User: How does this nanobody sit on its target, a SHOCT-like domain-containing protein from Veillonellaceae?

Target: MNEQLSNHTLEANKLQAEARSISQEQLQHEVDYVRAQHILQSLFHKGLLSADEFSKITAVNRKTFSPVLAAILPSIP

Starting nanobody: QVQLVESGGGLVQAGGSLRLSCAASGFTVEDHYTAWYRQAPGKEREWVAAIYPDRGTTRYADSVKGRFTISRDNAKNTVYLQMNSLKPEDTAVYYCNVGIITDDFGLEQYWGQGTQVTVSA

Predicted complex (target, then binder):
Amino acid sequence: MNEQLSNHTLEANKLQAEARSISQEQLQHEVDYVRAQHILQSLFHKGLLSADEFSKITAVNRKTFSPVLAAILPSIP
Amino acid sequence: QVQLVESGGGLVQAGGSLRLSCAASGFTVEDHYTAWYRQAPGKEREWVAAIYPDRGTTRYADSVKGRFTISRDNAKNTVYLQMNSLKPEDTAVYYCNVGIITDDFGLEQYWGQGTQVTVSA
Repeated sequence: MNEQLSNHTLEANKLQAEARSISQEQLQHEVDYVRAQHILQSLFHKGLLSADEFSKITAVNRKTFSPVLAAILPSIP
Repeated sequence: QVQLVESGGGLVQAGGSLRLSCAASGFTVEDHYTAWYRQAPGKEREWVAAIYPDRGTTRYADSVKGRFTISRDNAKNTVYLQMNSLKPEDTAVYYCNVGIITDDFGLEQYWGQGTQVTVSA
């Protein structure tokens, strides 16, 4: 059974469509960045990296995984 | 609100010893990476030693291994650098550093004002 959309549902669907316009590939890059940084944090907390080494590897991770998009994952309405 | 205040620098003859102190406020030294760096005139700042929040693991630059010891006193919220068998090439301004992991999985670093160590031949 298919439901028809109301005027309020149309505006809600437009907002959901805009949220869904973030590509699945961009979301995967965001997840991969978070995973990489969790590994890096674990190594840092274990004393396997200096602060300078952490910072250099973070810069590589940001180039690799699109750090501009990191803030989008938790706040997409 | 994070503050680091170094002290204990001075003039010492080669072969001598000094103990540097880093009094911390705005964070707990037990819970965060704390390190010593140094910078000689005309050179880049270099990492010297670190103590980590985990089990208090310590790491040292090769140039100071066996001569320097980093430690902390959690009750005084203070980190120390015991420097033994000092050489003229240890002459530098020594800086205390804290690394704080942020919510976005980055690292923020804070620095003290530095304390001068001068080792004469």

Model: Numbered sequentially along each chain, binder Tyr33, Tyr52, Ile101 and Leu107 gather around target Phe44, the last two also reaching Phe54. Binder Phe105 lies along a target helix from Val34 to Gln41, and binder Arg59 forms a salt bridge with target Glu53. This design is the first template.

The structures and binding effects here are model predictions, so experiments might show otherwise.

User: What does Tyr52 to His do in CDR2?

Model: It ranks far worse. Tyrosine rests against target Phe44 and Gly47 and hydrogen-bonds to the Leu49 backbone. The smaller histidine may be unable to do both, though its placement is uncertain.

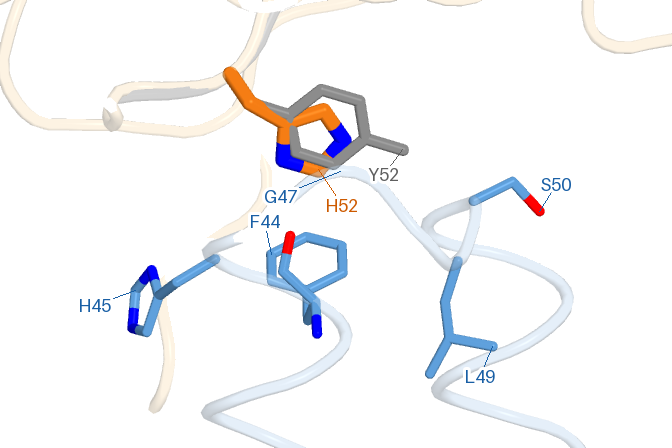
Tyr52 (gray) to His (orange), overlaid on the template's pose, with target Phe44, Gly47 and Leu49 in blue. In every panel, a dashed line is a polar contact in that particular model; some don't hold up in repeat predictions, and the text doesn't count them.

User: And Tyr52 to Phe?

Model: Predicted binding is weaker. No reliable pose emerges, but phenylalanine keeps the ring and lacks the hydroxyl, suggesting that the bond to target Leu49 matters.

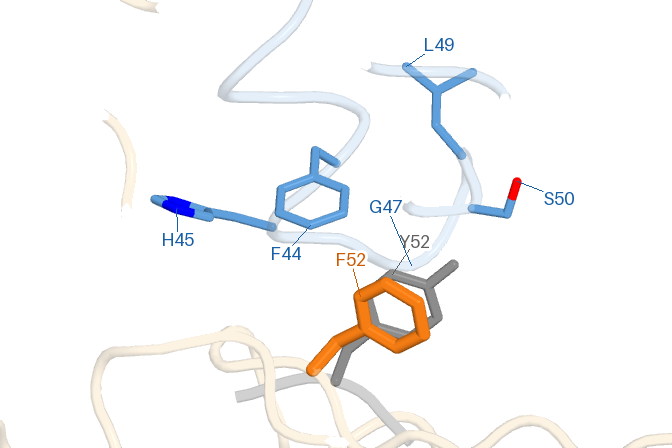
Tyr52 to Phe, with target Phe44, Gly47 and Leu49.

User: What about Tyr52 to Phe with Asn97 to Gly in CDR3?

Model: The calculation strongly disfavors the pair, and the pose is unresolved. Since Phe52 alone costs less, glycine appears to add harm. Asn97 only grazes target Ala51, so the cause may be a loosened loop base.

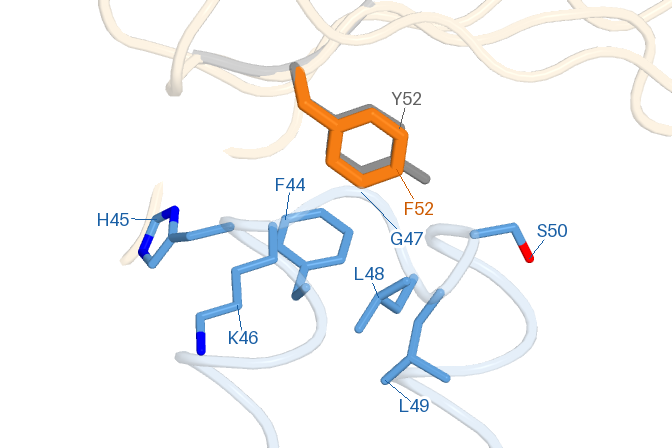
Tyr52 to Phe on the template's pose, near target Phe44 and Leu49.

User: Pro53 to Thr in CDR2, with Thr102 to Glu in CDR3?

Model: Predicted affinity increases, and this variant becomes the template. Proline only brushes target His45, whereas threonine hydrogen-bonds to it. Position 102 goes from no lasting contact to skimming target Ile76.

Binder Asp54 gains a backbone bond with target His45 and contact with Lys46, and binder Asp104 gains a backbone bond to target Tyr33. Binder Tyr33 and Trp47 leave target Ser50, and binder Arg59 loses its bond to target Leu48. A closer CDR2 fit could explain the gain, but neither substitution is tested alone.

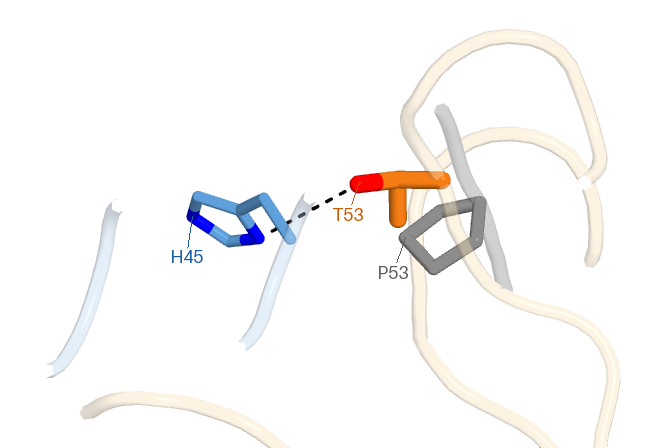
Pro53 to Thr, with target His45.

User: How does binder Tyr33 to Glu fare in CDR1?

Model: Predicted binding is much weaker. The ring covers target Phe44 and Ala51, a nonpolar patch that probably suits a carboxylate poorly. The variant has no dependable pose.

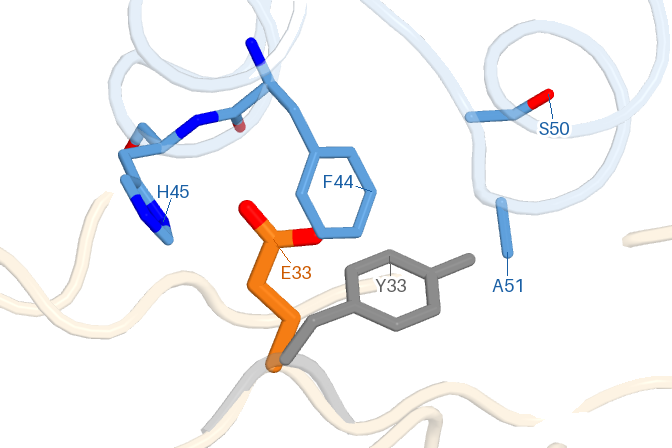
Binder Tyr33 to Glu on the template's pose, near target Phe44 and Ala51.

User: Tyr52 to Ile together with Thr53 to Asp?

Model: This ranks far worse, with no clear placement. Isoleucine cannot reproduce tyrosine's bond to target Leu49, and aspartate may disturb the bond to target His45. Their effects cannot be separated.

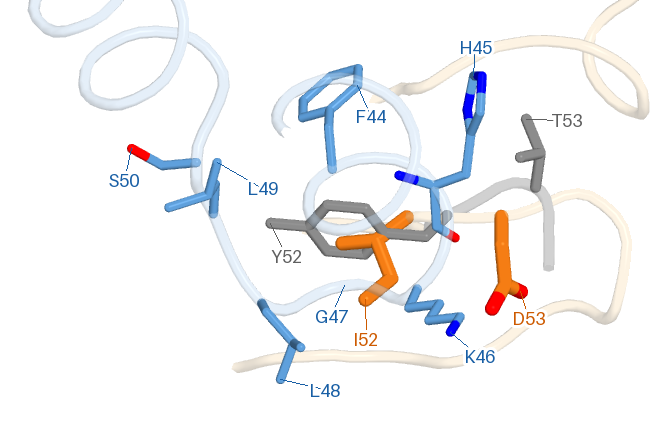
Tyr52 to Ile and Thr53 to Asp on the template's pose, near target Phe44, His45 and Leu49.

User: Thr57 to Asp in CDR2, plus Ile101 to Tyr in CDR3?

Model: Predicted affinity decreases sharply. Thr57 lightly touches target Lys46, while Ile101 fits against target Gln41, Phe44 and Phe54. Tyrosine might crowd that site, but the new charge could also contribute, and the pose is uncertain.

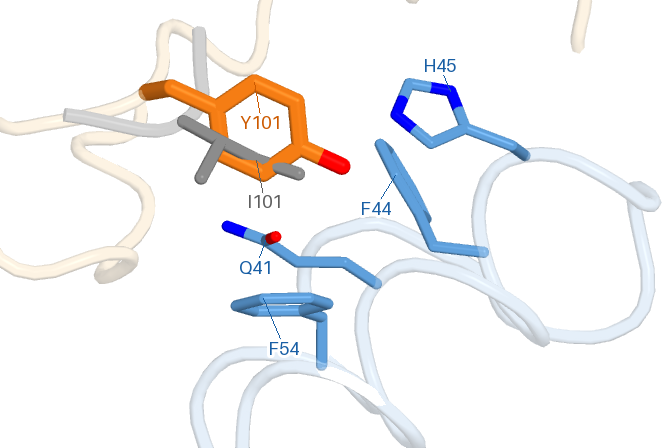
Ile101 to Tyr, with target Gln41, Phe44 and Phe54.

User: What about Tyr52 to Arg with Asn97 to Ser?

Model: The pair ranks far worse. The binder sits differently, with Arg52 bonding to the target Leu48 backbone and pairing with Glu53. Position 97 makes no lasting contact either way. The salt bridge apparently cannot replace tyrosine's fit against target Phe44 and Gly47.

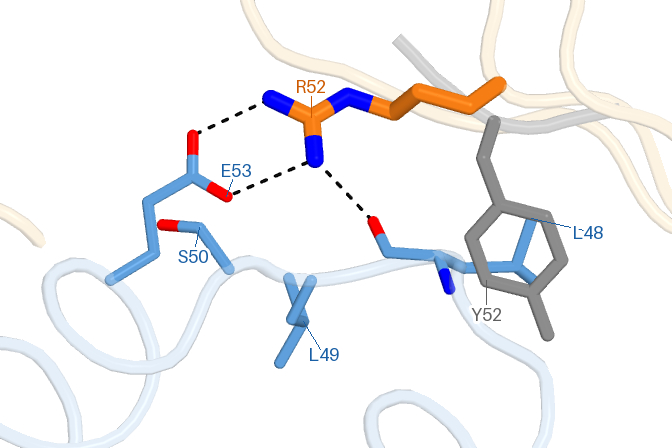
Tyr52 to Arg, with the template overlaid on the new pose, near target Leu48 and Glu53.

User: Phe105 to Tyr in CDR3?

Model: The ranking is essentially unchanged, so the template keeps phenylalanine. Both rings lie against target Tyr33, Val34, Gln37 and His38, with a backbone bond to Gln37. Tyrosine also reaches target Ala70, without evident benefit.

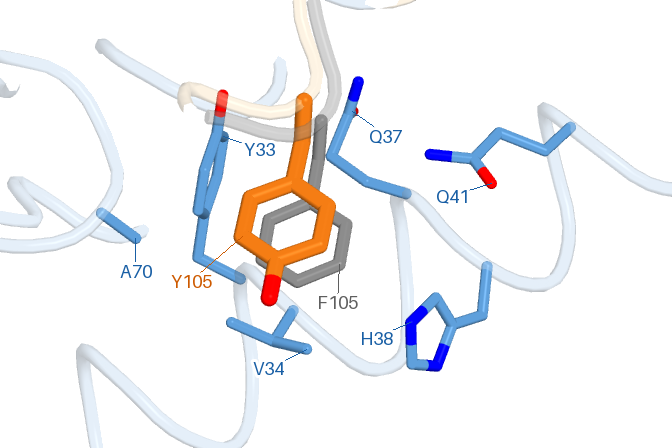
Phe105 to Tyr, with target Tyr33, Val34, Gln37, His38 and Ala70.

User: And Thr57 to Trp?

Model: It is strongly disfavored by the calculation. Threonine's faint contact with target Lys46 does not explain that. Tryptophan may be too bulky here, but no trustworthy pose shows it.

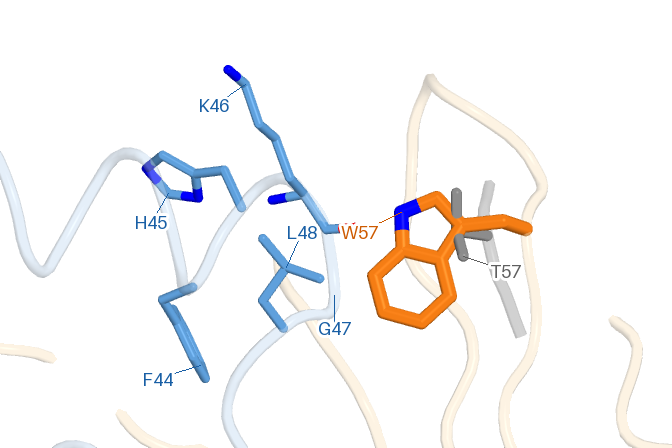
Thr57 to Trp on the template's pose, near target Lys46 and Gly47.

User: Asp54 to Ala in CDR2?

Model: Predicted affinity decreases. Aspartate nestles against target His45 and Lys46, bonding backbone to backbone with His45. Alanine only brushes His45, and binder Phe105 loses target His38. The aspartate side chain may help position the loop.

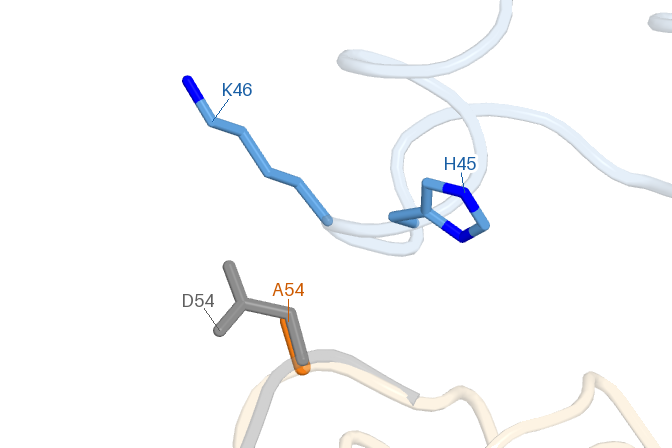
Asp54 to Ala, with target His45 and Lys46.

User: Ile101 to Leu with Glu108 to Arg, both in CDR3?

Model: This variant ranks worse. Leucine keeps target Gln41 and Phe54 but trades Phe44 for His45, so branching may matter. Position 108 has no stable contact before or after, though its charge reversal could contribute.

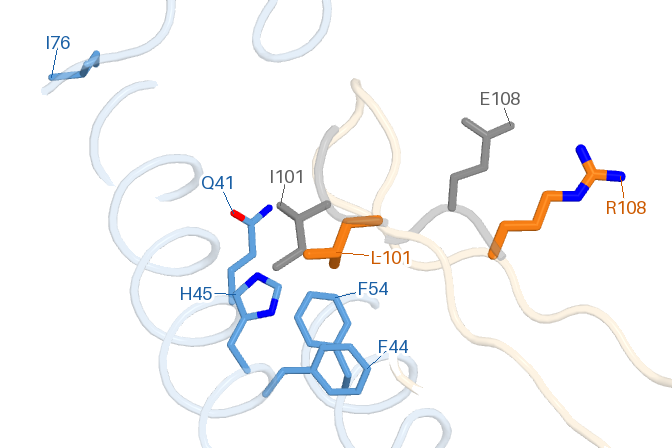
Ile101 to Leu and Glu108 to Arg, with target Gln41, Phe44, His45 and Phe54.

User: What does Leu107 to Ile do in CDR3?

Model: Predicted binding is weaker. Isoleucine retains target Phe44, Ala51 and Phe54 and adds Ser55, while binder Tyr33 regains target Ser50. These contacts leave the decline unexplained.

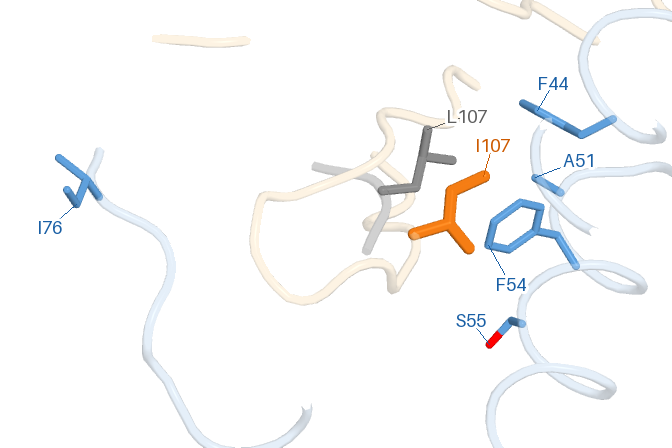
Leu107 to Ile, with target Phe44, Ala51, Phe54 and Ser55.

User: Binder Tyr33 to Met with Glu102 to Phe?

Model: Together they rank far worse and give no convincing pose. Flexible methionine may cover target Phe44 and Ala51 less well than a ring, but replacing Glu102, which skims target Ile76, could also matter.

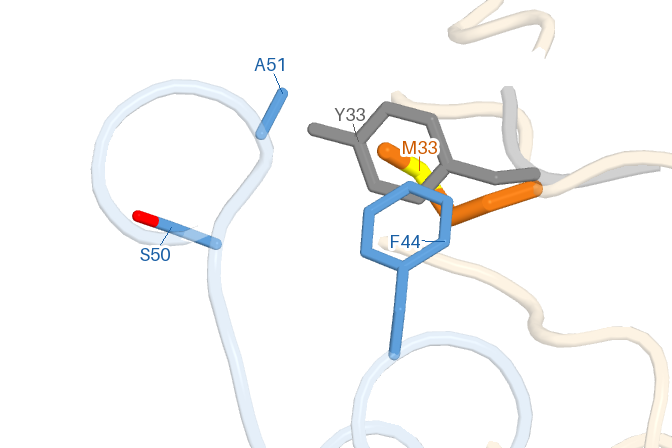
Binder Tyr33 to Met, with target Phe44, Ser50 and Ala51.

User: And Leu107 to Val?

Model: The calculation disfavors it. Valine touches target Phe54 and Ser55 but loses Phe44 and Ala51, while binder Tyr33 regains target Ser50. Given the isoleucine result, leucine's shape probably matters beyond its size.

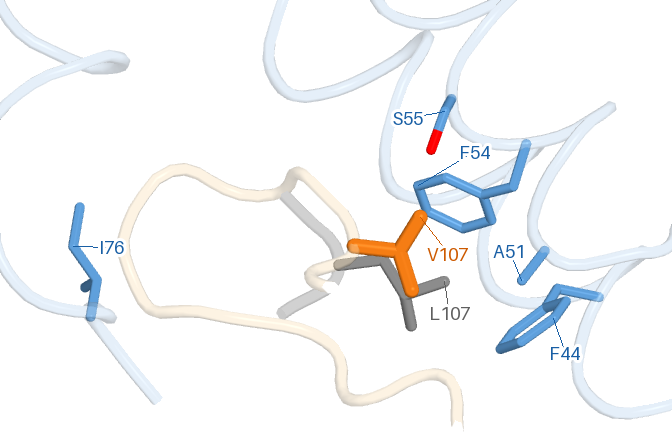
Leu107 to Val, with target Phe44, Ala51, Phe54 and Ser55.

User: Thr57 to Ile plus Phe105 to Ala?

Model: Predicted affinity decreases. Ile57 meets target Lys46 more fully, but Ala105 gives up the helix around target Gln37 and bonds through its backbone to target Arg62. Binder Asp104 loses its salt bridge with that arginine. The missing ring is a plausible cause, though not an isolated one.

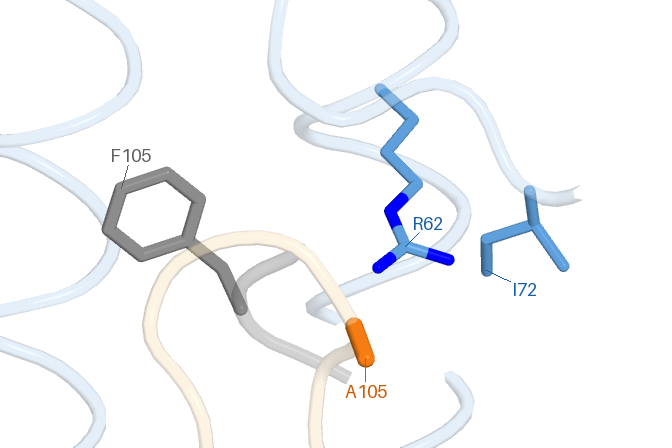
Phe105 to Ala, with the template overlaid on the new pose, near target Arg62 and Ile72.

User: Gln109 to His in CDR3?

Model: This is favored by the calculation and becomes the template. Glutamine contacts target Ala51 and hydrogen-bonds to Asp52, whereas histidine merely grazes Ala51, so the contacts do not account for the gain.

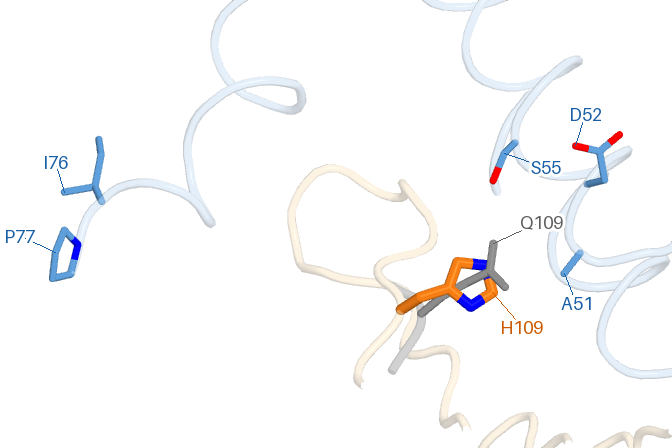
Gln109 to His, with target Ala51 and Asp52.

User: Arg59 to Ser in CDR2?

Model: Predicted binding is far weaker. In this template, arginine hydrogen-bonds to the target Gly47 backbone. Serine is probably too short to do so, although its pose is unsettled.

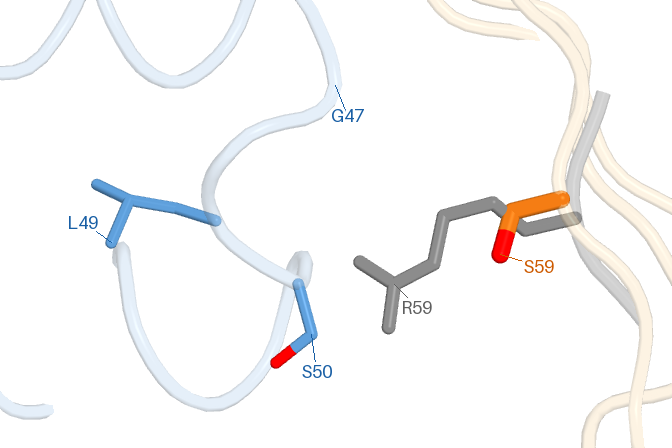
Arg59 to Ser, with target Gly47, Leu49 and Ser50.

User: Binder Tyr33 to Phe with Gly106 to Phe in CDR3?

Model: The variant ranks far worse and cannot be placed reliably. The ring facing target Phe44 and Ala51 loses its hydroxyl, while a bulky group replaces a glycine that skirts target Phe54, Thr58 and Arg62. Either could be responsible.

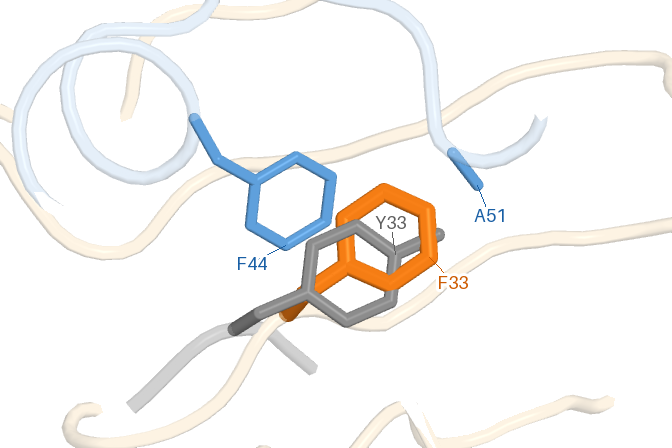
Binder Tyr33 to Phe, with target Phe44 and Ala51.

User: Which design ranks best overall?

Model: The one carrying Pro53 to Thr, Thr102 to Glu and Gln109 to His. It ranks far better than the start, with moderate confidence in its predicted interface.

Final nanobody: QVQLVESGGGLVQAGGSLRLSCAASGFTVEDHYTAWYRQAPGKEREWVAAIYTDRGTTRYADSVKGRFTISRDNAKNTVYLQMNSLKPEDTAVYYCNVGIIEDDFGLEHYWGQGTQVTVSA

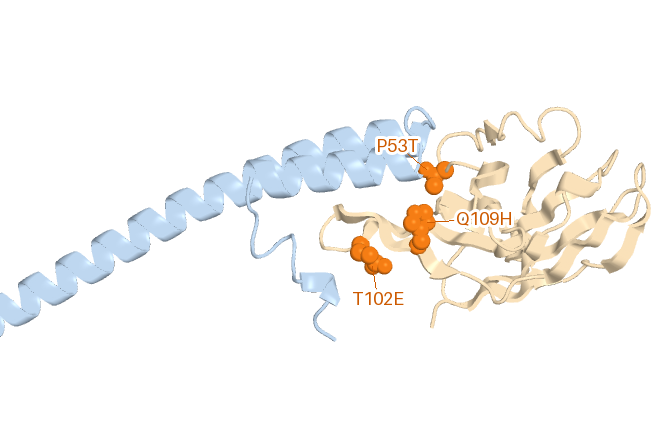
The final complex, with the target pale blue, the binder pale orange and the substituted side chains as orange spheres.

User: What does this target want from a binder?

Model: The predictions favor closely fitted nonpolar cover over target Phe44, Ala51 and Phe54, supplied by binder tyrosines at 33 and 52, isoleucine at 101 and leucine at 107. At binder position 105, either phenylalanine or tyrosine suits the helix around target Gln37.

Around that core, they favor hydrogen bonds to the target stretch from His45 to Leu49, made by binder Tyr52, Thr53, Asp54 and the long Arg59, while binder Asp104 pairs with target Arg62. Thr53 and Glu102 are favored as a pair, and His109 for reasons that remain unclear.

They argue against replacing binder Tyr52, shortening Asp54 or Arg59, putting a negative charge at 33 or placing tryptophan at 57. Even swapping Leu107 for a similar branched side chain lowers predicted affinity.